# Fitting a Minibinder to a Nonpolar Surface with Charged Edges

A helical surface that mixes leucine, isoleucine and methionine with arginine and lysine poses a double problem: a binder must cover greasy side chains while accommodating the charges beside them. The target here, a mobile element protein from Rhizobiaceae, presents such a surface to a 93-residue minibinder. All structures and binding effects described below are computed, not measured.

Target sequence: MKASVSSHGEISIERIEKMLLICAELVDRRGPIAQPLLDRLEREYLAAKERGKAVDRIRKLIGAN

Starting binder: SLSKEEYLKKIDEVYEGVEGVSPEEAAKKDDEGEKLVIEQAKSLKKAGRLSSIGERLYEKYDISILMSLIRSNKNPVWSRNLIKLLIPELEVN

Structure prediction before any mutation:
Amino acid sequence: MKASVSSHGEISIERIEKMLLICAELVDRRGPIAQPLLDRLEREYLAAKERGKAVDRIRKLIGAN
Amino acid sequence: SLSKEEYLKKIDEVYEGVEGVSPEEAAKKDDEGEKLVIEQAKSLKKAGRLSSIGERLYEKYDISILMSLIRSNKNPVWSRNLIKLLIPELEVN
């Protein structure tokens, strides 16, 4: 399942989650200057999850696991 | 190899006069800035001085993902500020 909608190439949802934690640590250590980076990555994560939910719905509808 | 202070100075030099530059010039500055961060990370890895954050970013080329996100805003003042924040976080204290 592709986790990215950008032209950056395909990033798995697991790598996005890892990067979210790293960016959150940066915000915690250095404050609000890093917050827009975290916000950007959160948007990418949520989009990837929504695509995954759609695929899961279709799999269940057609009986695929 | 260069110290973190020397890398910070190099970043200041790359982004000198960054306000008001064309998008093409801004992209060139961001290319140079990214190159310096990657160079620093490689040097720290070789020396065994990467921080926990640095090691996690170095693994599986994840540092390039972070750099791509920084550059995607297309704001070289923003890029400079984030790179300068990142540089000291890559090295163990």

Each step mutates the binder and is compared with the working design, the best variant so far.

## The Met19 patch and its surroundings

Step 1 puts glutamate in place of Ile65, which lies in the binder's helix 4 against target Ile11 and Met19. Introducing this mutation lowers the predicted affinity. The variant cannot be placed reliably on the target; a likely cost is stripping water from a charge in a nonpolar patch.

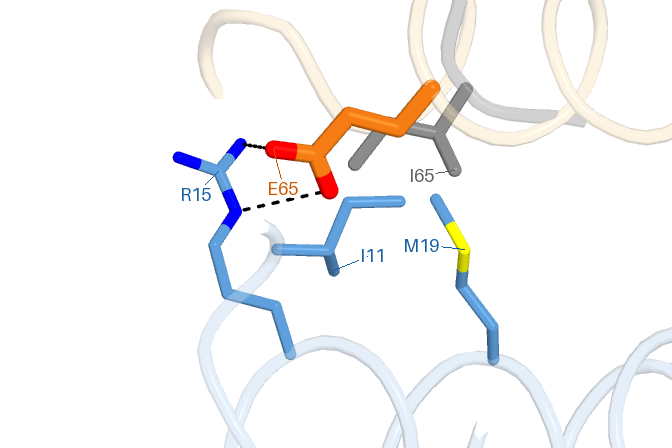
Glutamate in place of Ile65 near target Ile11, Arg15 and Met19, with the old side chain gray, the new one orange and target residues blue. Each close-up shows one of several predicted models, with close polar atoms joined by dashes; the text counts only contacts that most of the models share.

Step 2 tries glutamine in place of Ile65, at the same contact with target Ile11 and Met19. The prediction classes this mutant as strongly affinity-reducing, again without a dependable pose. Since glutamine is neutral, polarity seems a better explanation than charge alone.

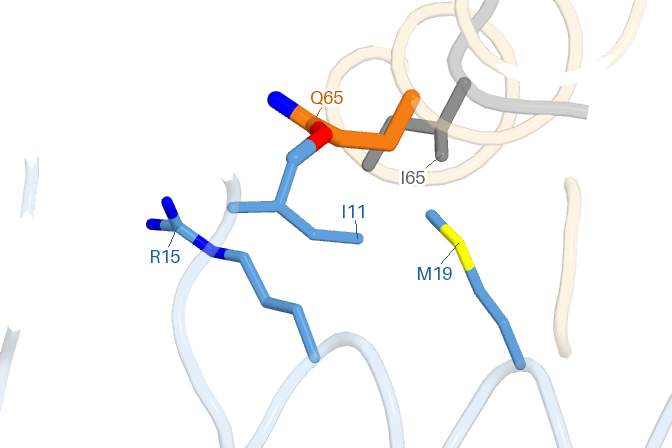
Glutamine in place of Ile65, with target Ile11, Arg15 and Met19.

Step 3 combines glutamine in place of Lys60 with tryptophan in place of Leu85. The backbone of Lys60 hydrogen-bonds to target Arg15, while Leu85 meets target Arg30 through both packing and a backbone hydrogen bond. The model reports impaired binding. The new contacts are uncertain; tryptophan may be too bulky, but either mutation could be responsible.

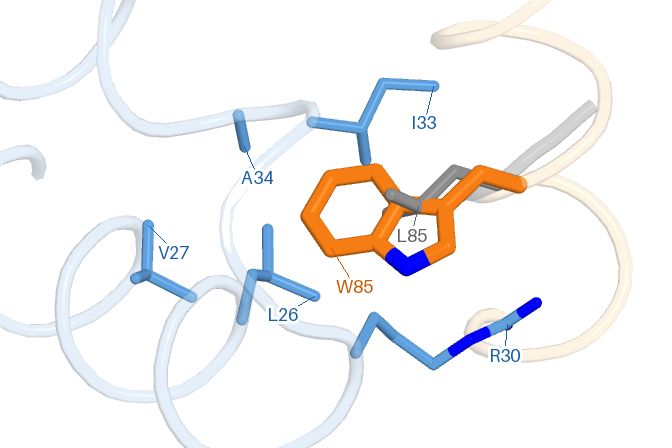
Tryptophan in place of Leu85, with target Leu26, Arg30 and Ile33.

Step 4 puts alanine in place of Ile53, which grazes target Ile22, Glu25, Leu26 and Arg29, and arginine in place of Trp78, which rests on target Pro36. The binder is now predicted to bind far less readily. No clear pose emerges, perhaps because two hydrophobic side chains disappear together.

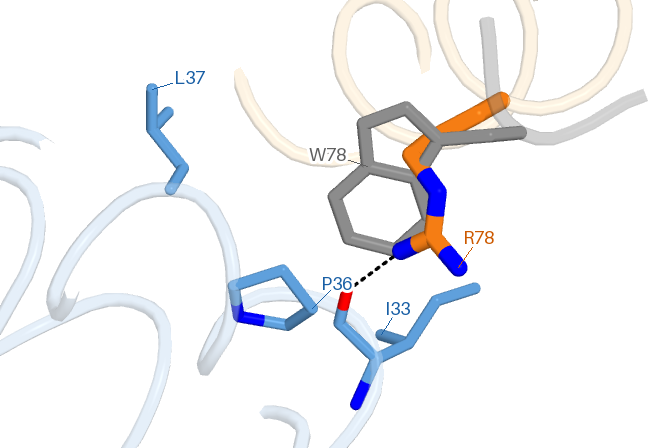
Arginine in place of Trp78, with target Ile33, Pro36 and Leu37.

Step 5 pairs valine in place of Arg56 with methionine in place of Asn81. Arg56 forms a salt bridge with target Glu25, lies against Ile22 and makes a backbone hydrogen bond to Lys18; Asn81 touches target Ile33. The computed verdict is greatly reduced binding. The geometry is unresolved, although the missing salt bridge plausibly contributes.

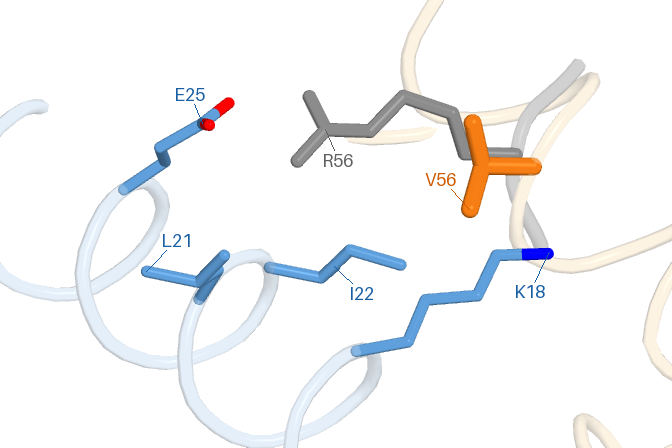
Valine in place of Arg56, laid onto the earlier design's pose beside target Lys18, Ile22 and Glu25.

Step 6 puts phenylalanine in place of Ile65, the neighbor of target Ile11 and Met19. Introducing it raises the predicted affinity, and this variant becomes the working design. The ring keeps both contacts and also reaches target Arg15. Together with the polar variants, this suggests that the patch rewards nonpolar surface and has room for more than isoleucine supplies.

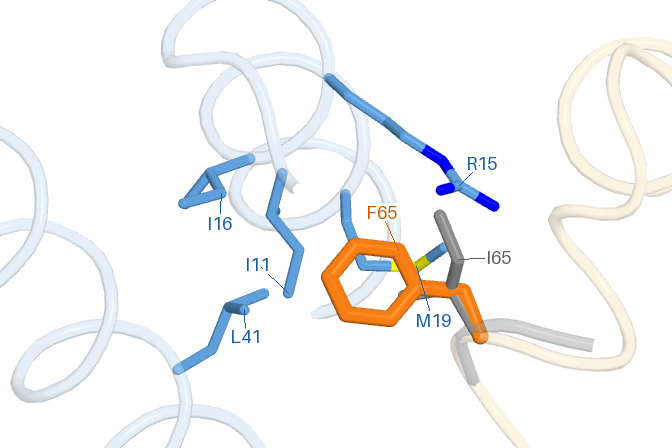
Phenylalanine in place of Ile65, with target Ile11, Arg15, Ile16, Met19 and Leu41.

## The nonpolar center and the arginine rim

Step 7 puts lysine in place of Leu57, a loop residue against target Met19 and Ile22, and methionine in place of Leu82, which meets target Ile33 and Ala34 from helix 5. The mutant's computed class is strongly affinity-reducing. Its placement is uncertain; a charge facing nonpolar residues is a plausible cause, but the mutations are not tested separately.

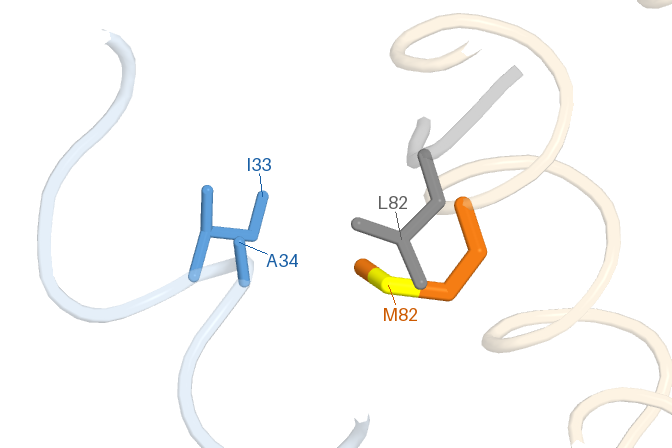
Methionine in place of Leu82, with target Ile33 and Ala34.

Step 8 combines asparagine in place of Asp62 with arginine in place of Glu89. Asp62 forms salt bridges with target Arg15 and Lys18, and Glu89 does so with target Arg29 and Arg30. The model reports severely impaired binding and no trustworthy pose. Neutralizing one acid and reversing the other's charge probably spoils the match to both basic patches.

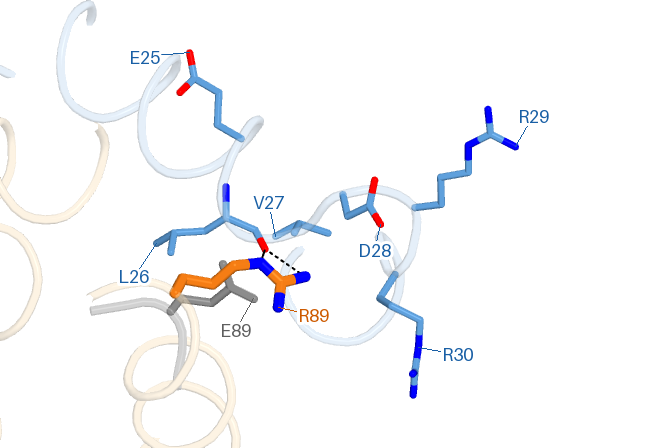
Arginine in place of Glu89, with target Leu26, Arg29 and Arg30.

Step 9 puts isoleucine in place of Leu85 and glutamate in place of Pro88, both in helix 5. Leu85 leans on target Arg30, which Pro88 only brushes. The binder is now expected to bind more readily, and both mutations are carried forward. Ile85 touches target Arg30 and Ile33, and Glu88 lies against Arg30 in a salt bridge, although binder Ile70 loosens from target Leu37. The charge pair, the altered packing or the removal of a helical proline could each help.

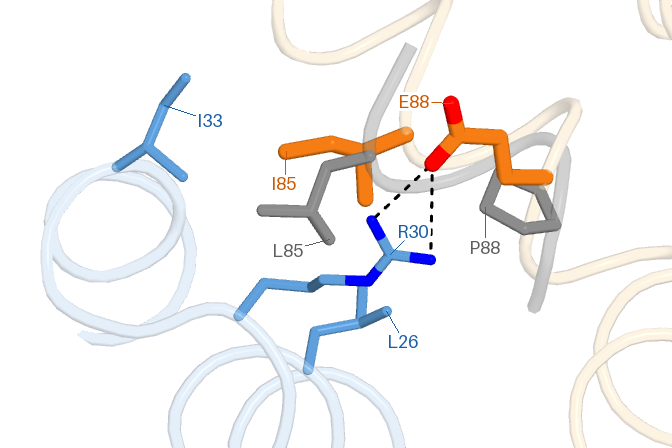
Isoleucine in place of Leu85 and glutamate in place of Pro88, with target Leu26, Arg30 and Ile33.

Step 10 tries valine in place of Ile70, a helix 4 residue just within reach of target Leu37. The computed verdict is reduced binding. Valine makes similarly faint contact, so the local picture does not explain the result. The effect may be indirect: binder Glu59 loses a salt bridge with target Lys18, and binder Phe65 loses contact with target Ile16.

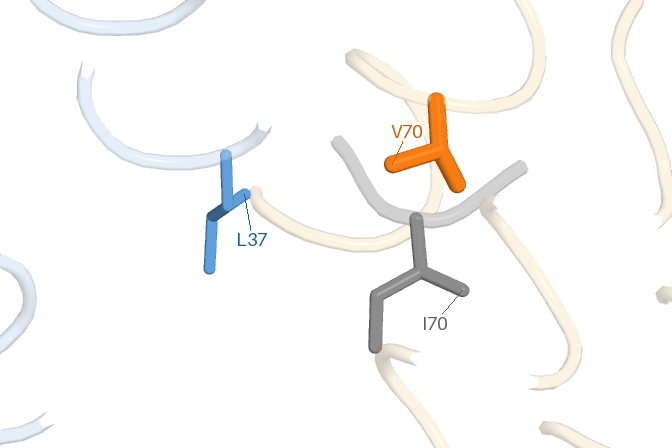
Valine in place of Ile70, with target Leu37.

Step 11 puts glutamate in place of Tyr61, whose backbone hydrogen-bonds to target Arg15, and methionine in place of Leu82, now against target Ala34 and Leu37. Introducing the pair raises the predicted affinity, and both join the working design. Met82 keeps leucine's partners, while Glu61 only skims target Arg15. Elsewhere, binder Glu59 switches its salt bridge from target Lys18 to Arg15, binder Arg56 and Leu69 gain contacts, and binder Phe65 loses some. This readjustment may explain the gain, but neither mutation can be credited alone.

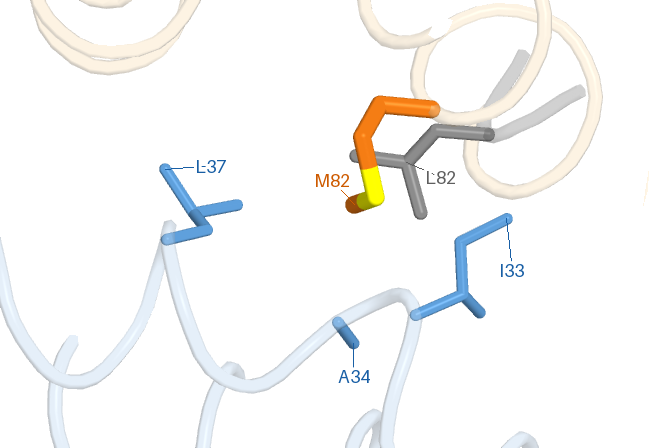
Methionine in place of Leu82, with target Ile33, Ala34 and Leu37.

## The flanks and outlying positions

Step 12 pairs tyrosine in place of Leu69 with arginine in place of Trp78. Leu69 contacts target Arg40, Leu41 and Glu44; Trp78 covers target Pro36 and Leu37 and hydrogen-bonds to the backbone of target Ile33. The model reports impaired binding. Tyr69 retains leucine's partners, but Arg78 keeps only a light touch on target Pro36. Losing the indole ring is a plausible cost, consistent with step 4, though neither step isolates it.

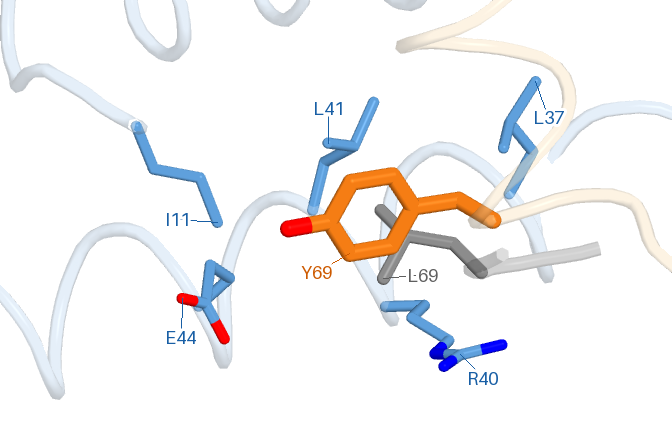
Tyrosine in place of Leu69, with target Arg40, Leu41 and Glu44.

Step 13 puts alanine in place of Leu8, a helix 1 residue with no persistent target contact. The binder is predicted to bind about as before, so the working design stands. Alanine also stays clear of the target, which probably explains the tolerance.

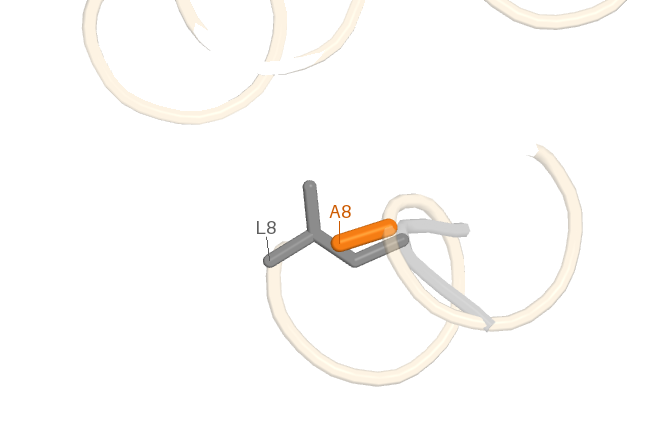
Alanine in place of Leu8, with no target residue close enough to draw.

Step 14 combines valine in place of Met82 with tyrosine in place of Glu89. Met82 contacts target Ala34 and Leu37, while Glu89 lies along target Leu26 and pairs with Arg29 and Arg30. The modelled binder now binds less readily. Val82 scarcely reaches target Ile33 and Leu37, and Tyr89 preserves the packing without the salt bridges. Both shorter reach and lost charge may matter.

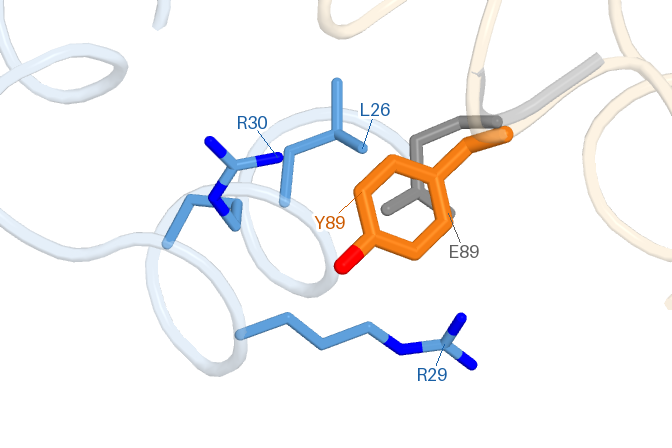
Tyrosine in place of Glu89, with target Leu26, Arg29 and Arg30.

Step 15 puts isoleucine in place of Val14, in helix 1, and lysine in place of Gly20, in a loop. Neither original residue consistently touches the target. The computed verdict is essentially unchanged binding, and the pair is not kept. The replacements likewise lie outside the interface.

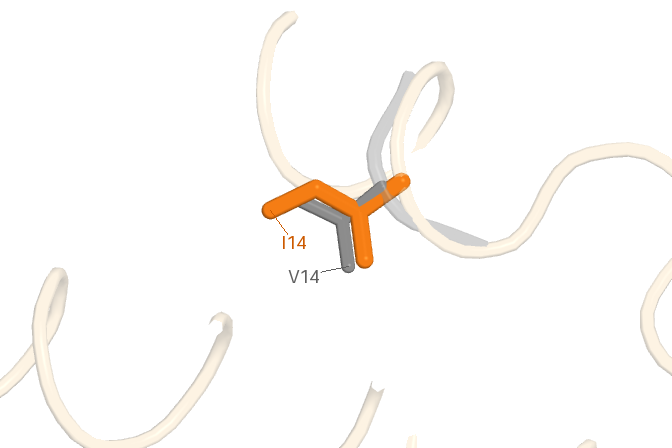
Isoleucine in place of Val14, with no target residue close enough to draw.

Step 16 puts glutamine in place of Leu69, against target Arg40, Leu41 and Glu44, and valine in place of Glu89, the partner of target Leu26, Arg29 and Arg30. Introducing them lowers the predicted affinity. Gln69 loses target Glu44, and Val89 retains only target Leu26. The missing salt bridges offer an explanation shared with steps 8 and 14, although a second mutation accompanies each.

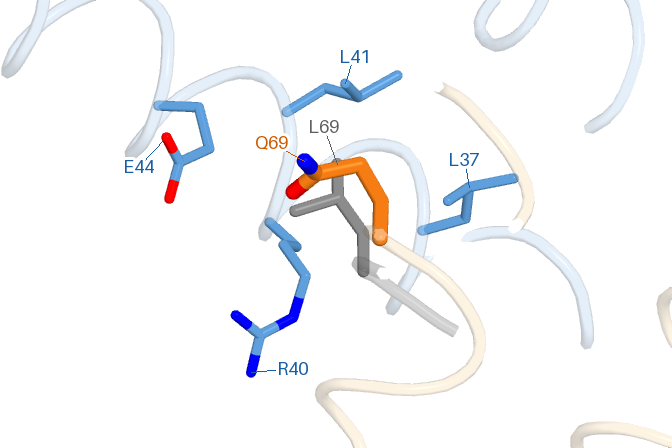
Glutamine in place of Leu69, with target Leu37, Arg40, Leu41 and Glu44.

Step 17 puts glutamate in place of Ser72, which hydrogen-bonds to target Arg40, and tyrosine in place of Asn73, which has no lasting target contact. The prediction classes this mutant as roughly affinity-neutral, and it is not carried forward. Glu72 forms a salt bridge with target Arg40, and Tyr73 meets target Pro36. These contacts may only repay the cost of desolvating and ordering larger side chains.

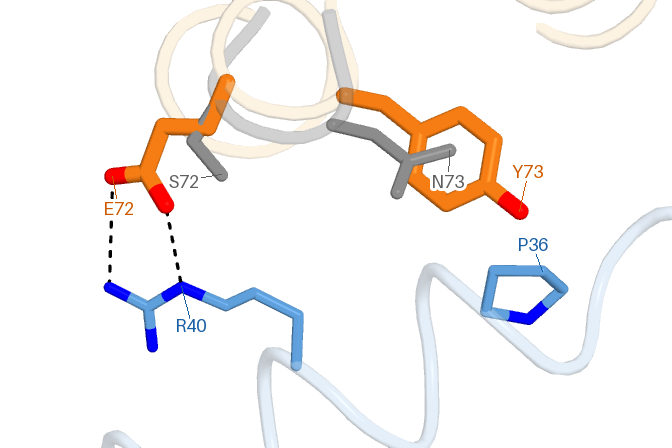
Glutamate in place of Ser72 and tyrosine in place of Asn73, with target Pro36 and Arg40.

Step 18 pairs valine in place of Ile53, which lightly touches target Ile22, Glu25, Leu26 and Arg29, with tyrosine in place of Ser64, which lacks a regular target partner. The model reports nearly unaltered binding, leaving the working design in place. Val53 keeps those faint contacts except with Leu26, and Tyr64 finds no stable partner, so little of importance seems to change.

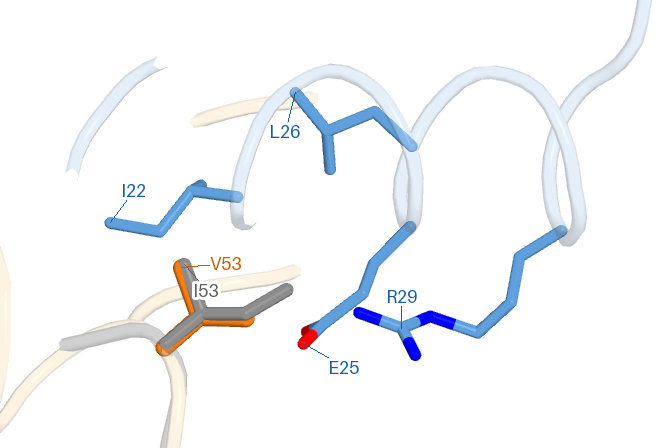
Valine in place of Ile53, with target Ile22, Glu25, Leu26 and Arg29.

## The whole interface

The best design is that of step 11, predicted to bind far better than the start. It carries the new residues Glu61, Phe65, Met82, Ile85 and Glu88.

Final binder: SLSKEEYLKKIDEVYEGVEGVSPEEAAKKDDEGEKLVIEQAKSLKKAGRLSSIGERLYEKEDISFLMSLIRSNKNPVWSRNMIKILIEELEVN

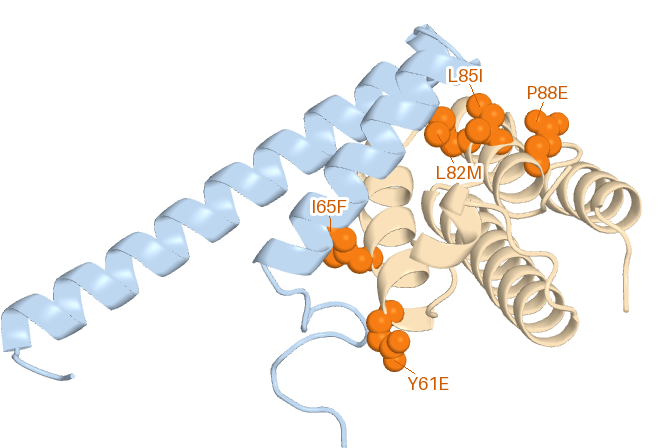
The final complex, with the target pale blue, the binder pale orange and side chains that differ from the start as orange spheres.

The predictions favor a binder with a nonpolar center and acidic edges. The clearest preference is for phenylalanine at binder position 65, against target His8, Ile11, Met19 and Leu41. Binder Leu57, Leu66, Leu69, Ile70, Trp78 and Met82 extend the hydrophobic face, and even shortening Ile70 to valine is disfavored.

At the edges, the favored design sets binder Glu59 and Asp62 against the target's Arg15 and Lys18 patch, and binder Glu88 and Glu89 against its Arg29 and Arg30 patch, with binder Ile85 packed alongside. Binder Arg56 supplies the opposite charge for target Glu25. Support for these positions comes from modelled contacts and paired mutations, so their individual weights remain uncertain.

The predictions argue against polar side chains at position 65 and, more tentatively, against positive charges at 57 or 78 and the loss of the acids at 62 or 89.